User: Which surface of the target does this nanobody cover? The target is a DUF3806 domain-containing protein from Alteromonadaceae.

Target: MTPKELEELMSDCAENAVKTAKDEFDVTLDFSKQSIANVDDLLLSFIDKYHDQALENEAVFTLCNIFGAYTGETMRRFVDNSQWIYDQSNPNAPYVLLGVGENTYAFAGICYERLVNNSETSVQEYFTKALANHQ

Starting nanobody: QVQLVESGGGLVQAGGSLRLSCAASGIPVTLSSMAWYRQDPGKQRALVARIRLSGKTVYDDSVKGRFTISRDNAKNTVHLQMNSLKPEDTAVYYCNAKDPVSQREYWGQGTQVTVSS

A model of the two together, with the target as the first chain:
Amino acid sequence: MTPKELEELMSDCAENAVKTAKDEFDVTLDFSKQSIANVDDLLLSFIDKYHDQALENEAVFTLCNIFGAYTGETMRRFVDNSQWIYDQSNPNAPYVLLGVGENTYAFAGICYERLVNNSETSVQEYFTKALANHQ
Amino acid sequence: QVQLVESGGGLVQAGGSLRLSCAASGIPVTLSSMAWYRQDPGKQRALVARIRLSGKTVYDDSVKGRFTISRDNAKNTVHLQMNSLKPEDTAVYYCNAKDPVSQREYWGQGTQVTVSS
Repeated sequence: MTPKELEELMSDCAENAVKTAKDEFDVTLDFSKQSIANVDDLLLSFIDKYHDQALENEAVFTLCNIFGAYTGETMRRFVDNSQWIYDQSNPNAPYVLLGVGENTYAFAGICYERLVNNSETSVQEYFTKALANHQ
Repeated sequence: QVQLVESGGGLVQAGGSLRLSCAASGIPVTLSSMAWYRQDPGKQRALVARIRLSGKTVYDDSVKGRFTISRDNAKNTVHLQMNSLKPEDTAVYYCNAKDPVSQREYWGQGTQVTVSS
């Protein structure tokens, strides 16, 4: 995947998060810092809503990439010199990172941690700390 | 397991309409790039219509203005409304889903559309 294709894909994912939040849950995502608190809740609400549909692991990864893209695109509004990075070191589980300067941030990975391993893991807390590194 | 099941194909006279449906299981259609492809005998599958994650749609020039792709999130289904059908629209139509990051593709079994003159 070329860098241009990845940037377009991440933008599409973030727009999908906005539409999904509004259409499915009547939640407004407006790319504000405050809206990231809603991401924590939206992740759990989506899983609860689709619990009976036996979502495959692929759908869980997709959900995390979509809301991770929203979170990363929100951060990009408040920092300079950012780019998405496509990591294929494991070809069965490629993932995305937001690069800002010399730092990388795993917003999709934090979404996954919250959903799968520890529901006390906060996307908002991670976002706030990530942003503080560049203020 | 991710599955896509097409329906709604058949025989129709030129100028008529068909509505193709693609029922998805294992993934929400609202979180996927969904598309319809066609395959002519002896040719590779060709894109007919795509609805991107953003909701933006892309159409092959030959069907623009006649075909409409849409999602029904409540039924986890994607549709292709095919209007003003022509004999050259005769083909097997396939539903396609593409995971945004892994780029993995899923295909249905196809549904035959036959347009008689």

Reply: It covers a mostly helical surface where acidic residues border hydrophobic patches. With each chain numbered sequentially, CDR1 lies against target Phe46 and Leu55, CDR2 meets target Asp12 and Asn16, and CDR3 reaches from target Glu58 to the strands carrying Tyr86 and Tyr95. All structures and binding effects here are computed, not measured. Each step modifies the reference, meaning the best design so far.

User: Is binding impaired by R52L with S54L?

Reply: Yes, it is predicted to be severely impaired. In CDR2, Arg52 forms a salt bridge with target Asp12, while Ser54 rests against target Asp12 and Glu15. The variant has no reliable pose, but two leucines plausibly suit these carboxylates poorly, offering neither charge nor side-chain hydrogen bonds.

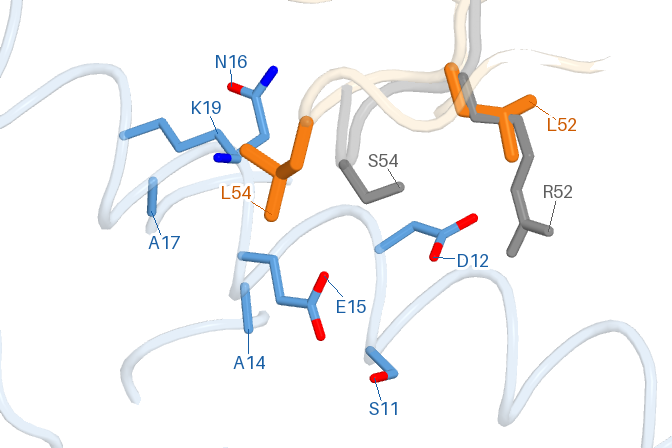
R52L and S54L are overlaid on the reference pose near target Asp12 and Glu15, with old side chains gray, new ones orange and target residues blue. Only one of the repeated predictions is pictured each time, with dashes for its possible hydrogen bonds; the text goes by what most predictions agree on, which may be fewer bonds.

User: Could T30R, K56R and V58D give the binder a tighter hold?

Reply: No, the predicted hold is far looser. Binder Thr30 in CDR1 makes a backbone hydrogen bond to target Asn16, whereas Lys56 and Val58 in CDR2 have no steady target partner. The variant cannot be placed with confidence, so the contacts do not reveal which replacement is responsible.

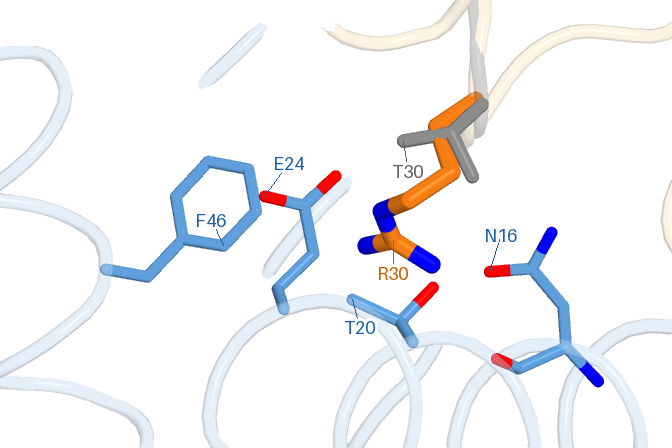
T30R is overlaid on the reference pose near target Asn16, Thr20 and Glu24.

User: Weaker or stronger: the binder with G26L, P28E and L53I?

Reply: Much weaker, by prediction, and without a dependable pose. Binder Gly26 bonds backbone to backbone with target Glu56, binder Pro28 lies on target Phe46 and Leu55, and binder Leu53 meets target Asp12 and Asn16. Losing glycine's flexibility or putting a charge on a hydrophobic patch could be costly, though neither is tested alone.

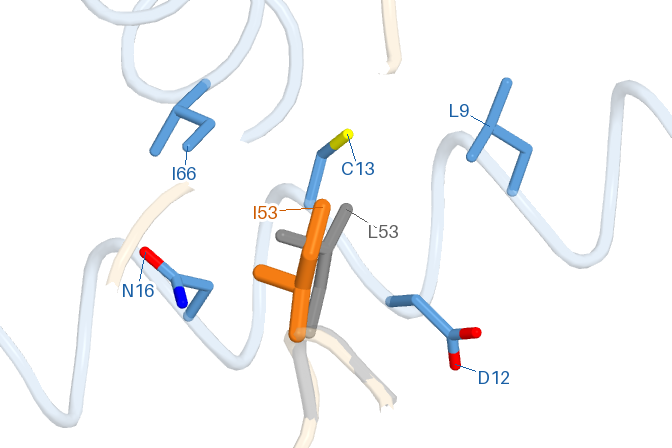
L53I is overlaid on the reference pose beside target Asp12, Cys13 and Asn16.

User: Classify the effect of L53A with P100L on binding as increased, decreased or unchanged.

Reply: Sharply decreased, as modelled. Pro100 in CDR3 nestles among target Leu9, Cys13 and Thr62, close to the helix face covered by binder Leu53. No trustworthy pose emerges. Alanine may cover too little of that helix, and leucine removes proline's restraint on the loop.

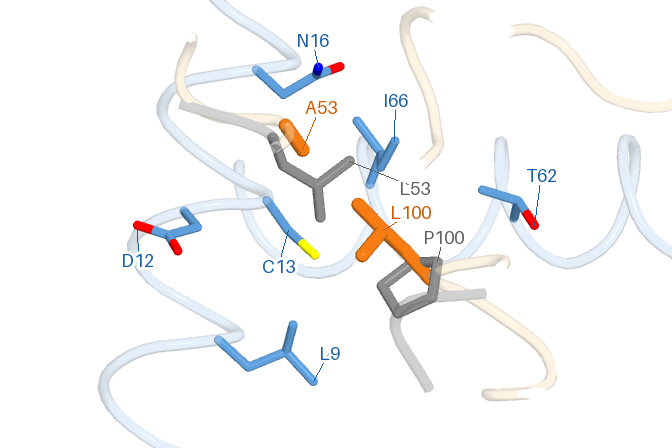
L53A and P100L are overlaid on the reference pose near target Leu9, Cys13 and Thr62.

User: Is the variant with L53F, S54T and V101L better, worse or the same as the reference?

Reply: Far worse in predicted binding. Val101 in CDR3 fits against target Asn65, Tyr95 and Val96, with a backbone hydrogen bond to target Tyr86. All three replacements enlarge side chains already touching the target, so crowding is possible, but the new arrangement is uncertain.

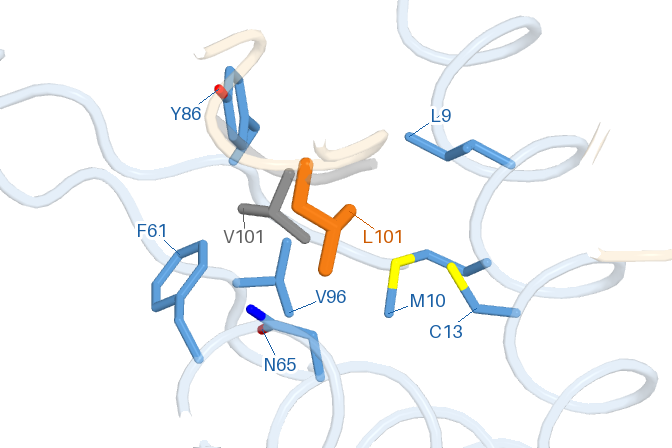
V101L is shown with target Phe61, Asn65, Tyr86 and Val96.

User: With L53Q and S54H, does the binder become less sticky toward the target?

Reply: Yes, it is expected to be much less sticky. Binder Leu53 and Ser54 sit along the target helix bearing Asp12, Glu15 and Asn16. Glutamine and histidine could in principle form hydrogen bonds there, yet no convincing pose results, which suggests that shape matters as well as polarity.

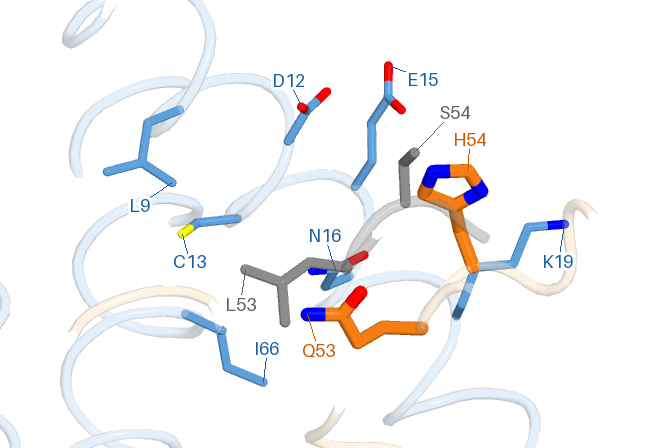
L53Q and S54H are shown with target Asp12, Glu15 and Asn16.

User: Is binding impaired by P100L, V101E and Y106S?

Reply: Yes, heavily, in the prediction. Binder Pro100 and Val101 supply much of CDR3's packing, while binder Tyr106 only grazes target Glu58. The new contacts are unresolved, but glutamate would probably be costly to bury in valine's largely nonpolar site. The starting design remains the reference.

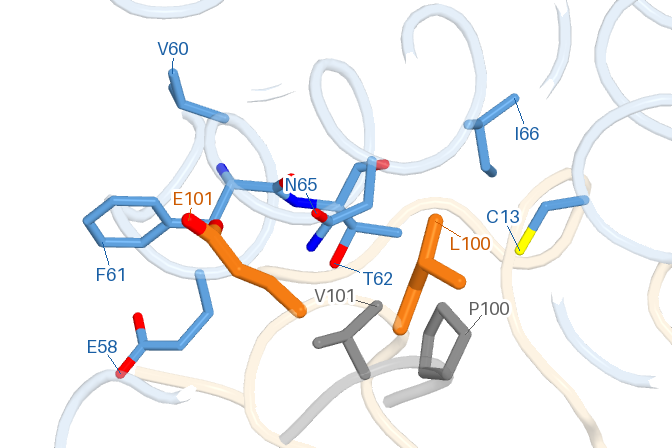
P100L and V101E are overlaid on the reference pose near target Phe61, Thr62 and Asn65.

User: Could P28L with T30R give the binder a tighter hold?

Reply: Yes, a far tighter predicted hold, and this becomes the reference. Binder Leu28 keeps proline's contacts with target Phe46 and Leu55. Binder Arg30 retains the backbone bond to target Asn16, adds a hydrogen bond to target Thr20, and forms salt bridges with target Asp23 and Glu24, although binder Ile27 leaves target Ala59.

A long, positive side chain reaching acids that threonine cannot is a likely explanation, but the two replacements are not separated. T30R also appears in the unfavorable second step, so its companions matter.

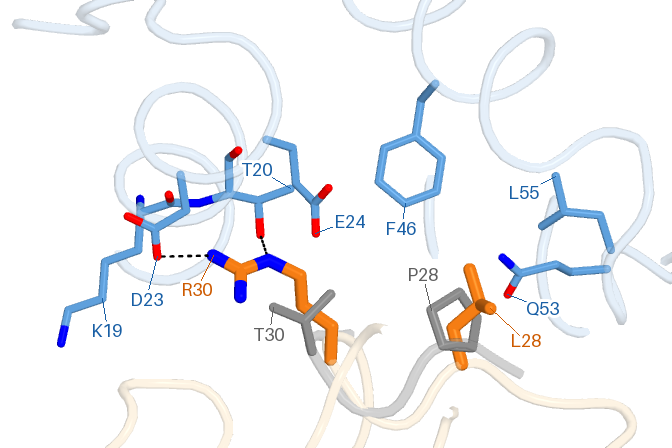
P28L and T30R are shown with target Thr20, Asp23, Glu24, Phe46 and Leu55.

User: Weaker or stronger: the binder with K56R and D99G?

Reply: Stronger, as computed, and both carry forward. Binder Arg56 forms salt bridges with target Asp12 and Glu15, where lysine has no lasting contact. In CDR3, Gly99 gives up aspartate's hydrogen bond to target Thr62 and only brushes target Glu58. The gain could come from the new bridges, from removing a negative charge near that glutamate, or from both.

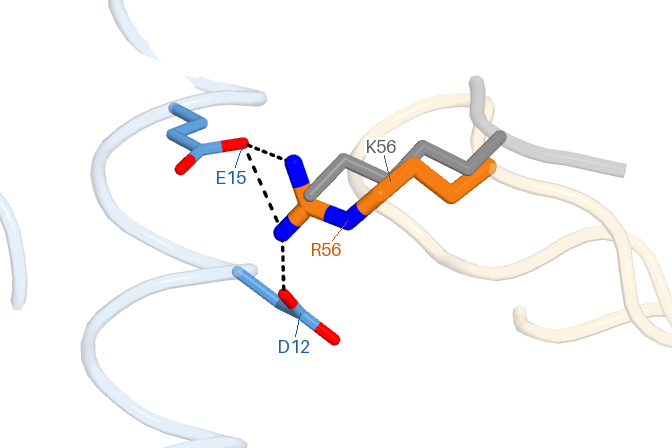
K56R is shown with target Asp12 and Glu15.

User: Classify the effect of S54N with G99P as increased, decreased or unchanged binding.

Reply: Essentially unchanged in the prediction, so the reference stays. Binder Asn54 hydrogen-bonds to target Asp12 and Glu15, which serine simply lies against, and binder Pro99 rests on target Glu58. Losses elsewhere, including binder Leu31's contact with target Ile66, may offset these additions.

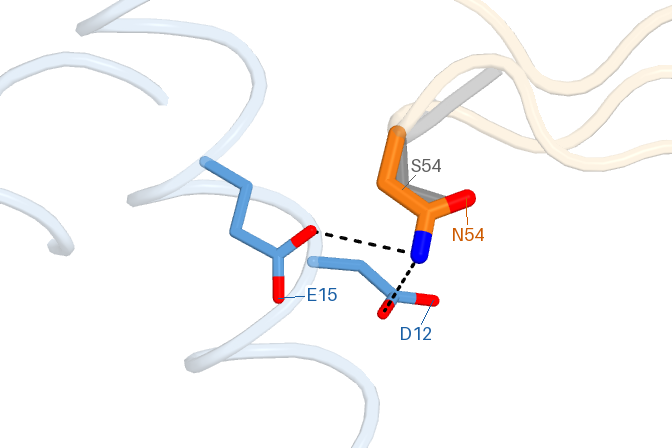
S54N is shown with target Asp12 and Glu15.

User: Is the variant with L53W, S54R and R104K better, worse or the same as the reference?

Reply: Far worse for modelled binding. Binder Trp53 spreads along the target helix from Asp12 to Lys19, and binder Arg54 pairs with target Asp12. However, the backbone bonds from binder positions 30 and 53 to target Asn16 disappear. In CDR3, Lys104 also loses arginine's salt bridge to target Glu58 and its bond to the backbone of target Asn92. The added contacts apparently cannot repay those losses.

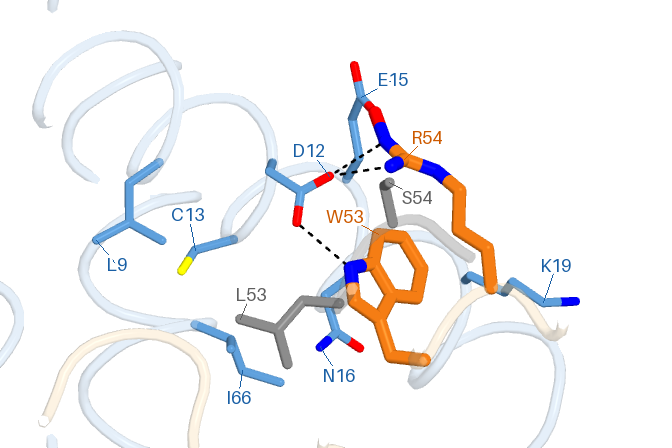
L53W and S54R are shown with target Asp12, Glu15, Asn16 and Lys19.

User: With L28I and V101L, does the binder become less sticky?

Reply: Yes, far less sticky, by prediction. Binder Ile28 keeps leucine's partners and adds target Ala59. Binder Leu101 reaches target Leu9, Met10 and Phe61, but loses valine's contact with target Tyr95 and the backbone bond to target Tyr86. Binder Gly26 also loses its bond to target Glu56. The longer side chain at position 101 may push the backbone out of place.

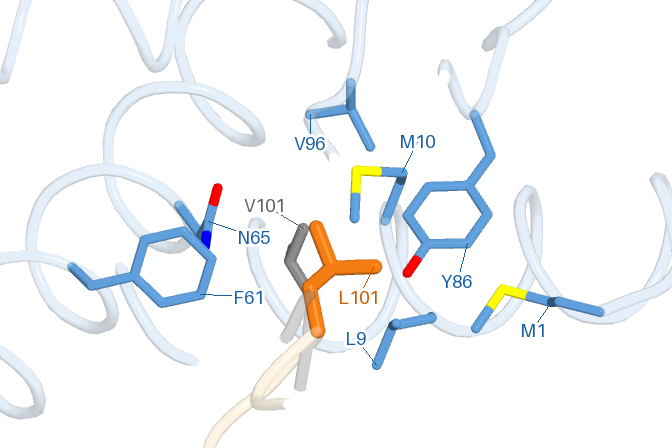
V101L is shown with target Leu9, Met10, Phe61 and Tyr86.

User: Is binding impaired by I27Y with Q103V?

Reply: Yes, predicted binding is impaired. Tyr27 in CDR1 keeps isoleucine's contact with target Glu58, adds target Ala59 and hydrogen-bonds to target Thr62. Val103 in CDR3 touches target Pro94, whereas glutamine touches target Met1. Binder Tyr106 loses a hydrogen bond to target Glu58, but these mixed changes do not clearly explain the decline.

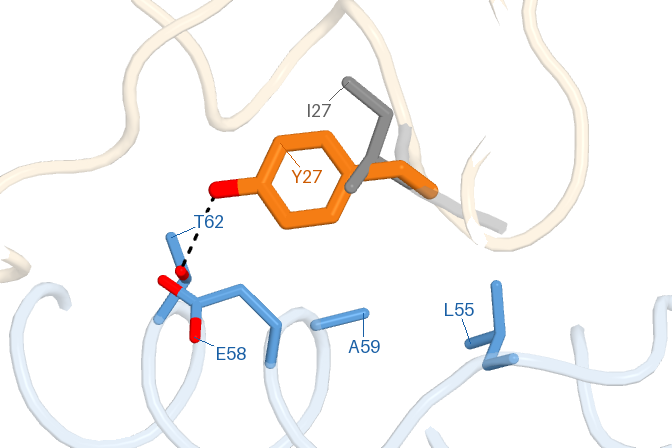
I27Y is shown with target Glu58, Ala59 and Thr62.

User: Could L28I with R104K give the binder a tighter hold?

Reply: No, the computed hold is looser. Binder Ile28 again keeps target Phe46, Tyr50 and Leu55 while adding Ala59. Binder Lys104 loses arginine's links to target Glu58 and Asn92. Lysine preserves the charge but lacks arginine's broad hydrogen-bonding group, which may matter here, though L28I could also contribute.

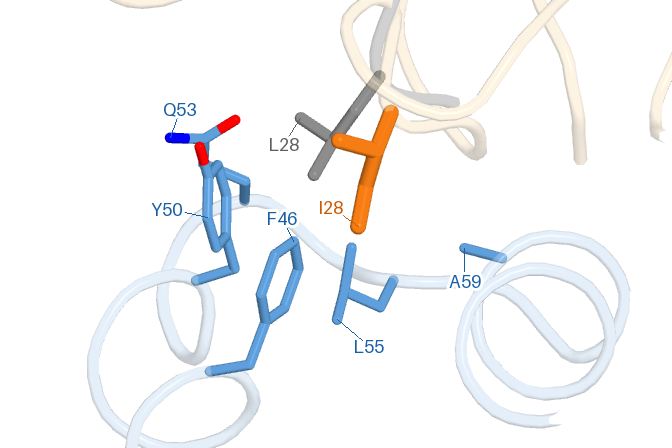
L28I is shown with target Phe46, Tyr50, Leu55 and Ala59.

User: Weaker or stronger: the binder with I27P, R30I and S102H?

Reply: Much weaker, as modelled, and the pose shifts. Binder Ile30 touches target Thr20 and Ile66 but cannot keep arginine's salt bridges to target Asp23 and Glu24. Binder Pro27 trades contact with target Glu58 for a backbone bond to target Tyr50, and binder His102 loses serine's hydrogen bond to target Glu58. Contacts with target Glu56 go too, suggesting a broad loss of polar anchoring.

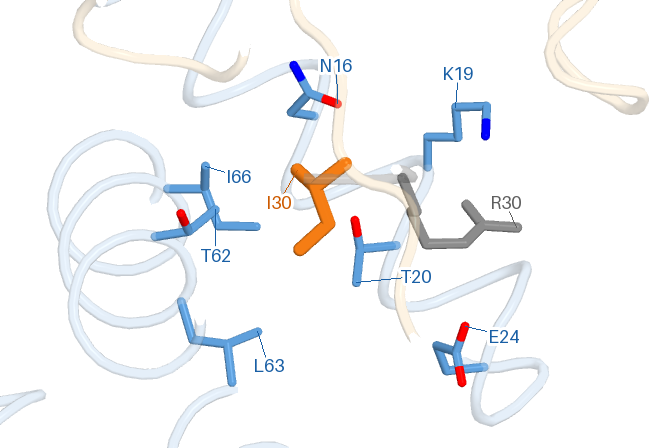
R30I is shown with target Asn16, Thr20, Glu24 and Ile66.

User: Classify the effect of L28P, S32L and G99L as increased, decreased or unchanged binding.

Reply: Increased, by prediction, making this the reference. Binder Pro28 covers target Phe46, Tyr50 and Leu55 as leucine does, so the earlier P28L appears dispensable. Binder Leu99 lies against target Glu58, which glycine hardly reaches, and binder Ile27 moves onto target Ala59 and Thr62. The extra packing may help. Binder Leu32 has no steady target contact, though an indirect effect is possible.

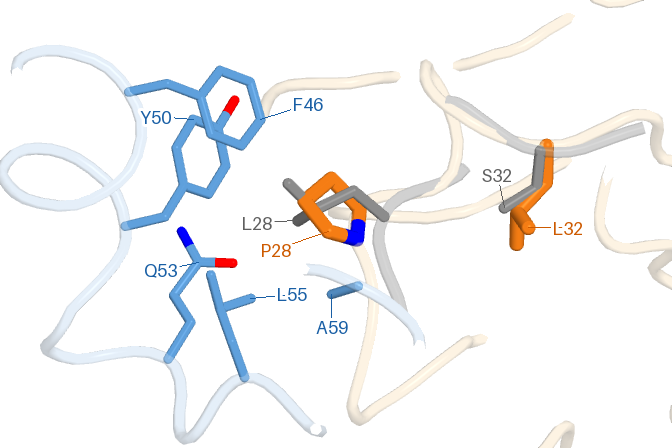
L28P and S32L are shown with target Phe46, Tyr50 and Leu55.

User: Is the variant with R30Y and R52E better, worse or the same as the reference?

Reply: Far worse in predicted binding, with a different pose. Binder Tyr30 lands on target Phe61 and Asn65, away from arginine's acidic partners. Binder Glu52 finds no stable partner, and the salt bridge to target Asp12 is gone. Removing two positive charges and adding a negative one probably suits this acidic surface poorly.

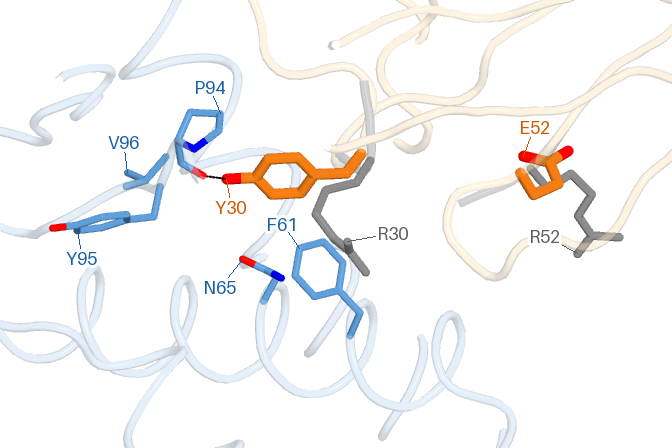
R30Y and R52E are shown with the binders superimposed, near target Phe61, Asn65 and Tyr95.

User: Which design is best overall?

Reply: The reference from the sixteenth step, which is predicted to bind far better than the start. Its net replacements are T30R, S32L, K56R and D99L.

Final nanobody: QVQLVESGGGLVQAGGSLRLSCAASGIPVRLLSMAWYRQDPGKQRALVARIRLSGRTVYDDSVKGRFTISRDNAKNTVHLQMNSLKPEDTAVYYCNAKLPVSQREYWGQGTQVTVSS

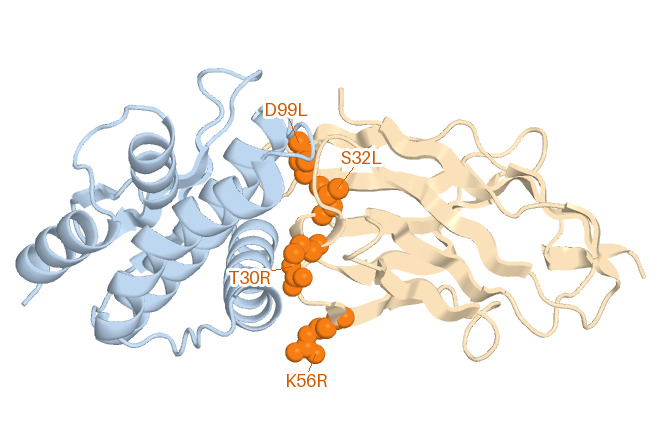
The final complex shows the target in pale blue, the binder in pale orange and the side chains that differ from the start as orange spheres.

User: What does this target want from a binder?

Reply: The predictions favor arginines facing its acids: binder Arg30 at target Asp23 and Glu24, binder Arg52 at target Asp12, and binder Arg104 at target Glu58. Binder Arg56 is less certain, since its salt bridges are not steady features of the final interface.

They also favor modestly sized nonpolar side chains. Binder position 28, as proline or leucine, joins Leu31 on the patch around target Phe46. Binder Leu53 lies along target Asp12 and Asn16, while binder Pro100 and Val101 fill the region from target Leu9 to Tyr95. Binder position 54 accepts a small polar residue, and position 99 accepts several uncharged ones.

The predictions disfavor variants that remove those arginines, put glutamate on hydrophobic patches, or add bulk at binder positions 53 and 101 at the expense of backbone bonds to target Asn16 and Tyr86. Because every step combines replacements, these preferences for individual positions remain inferences.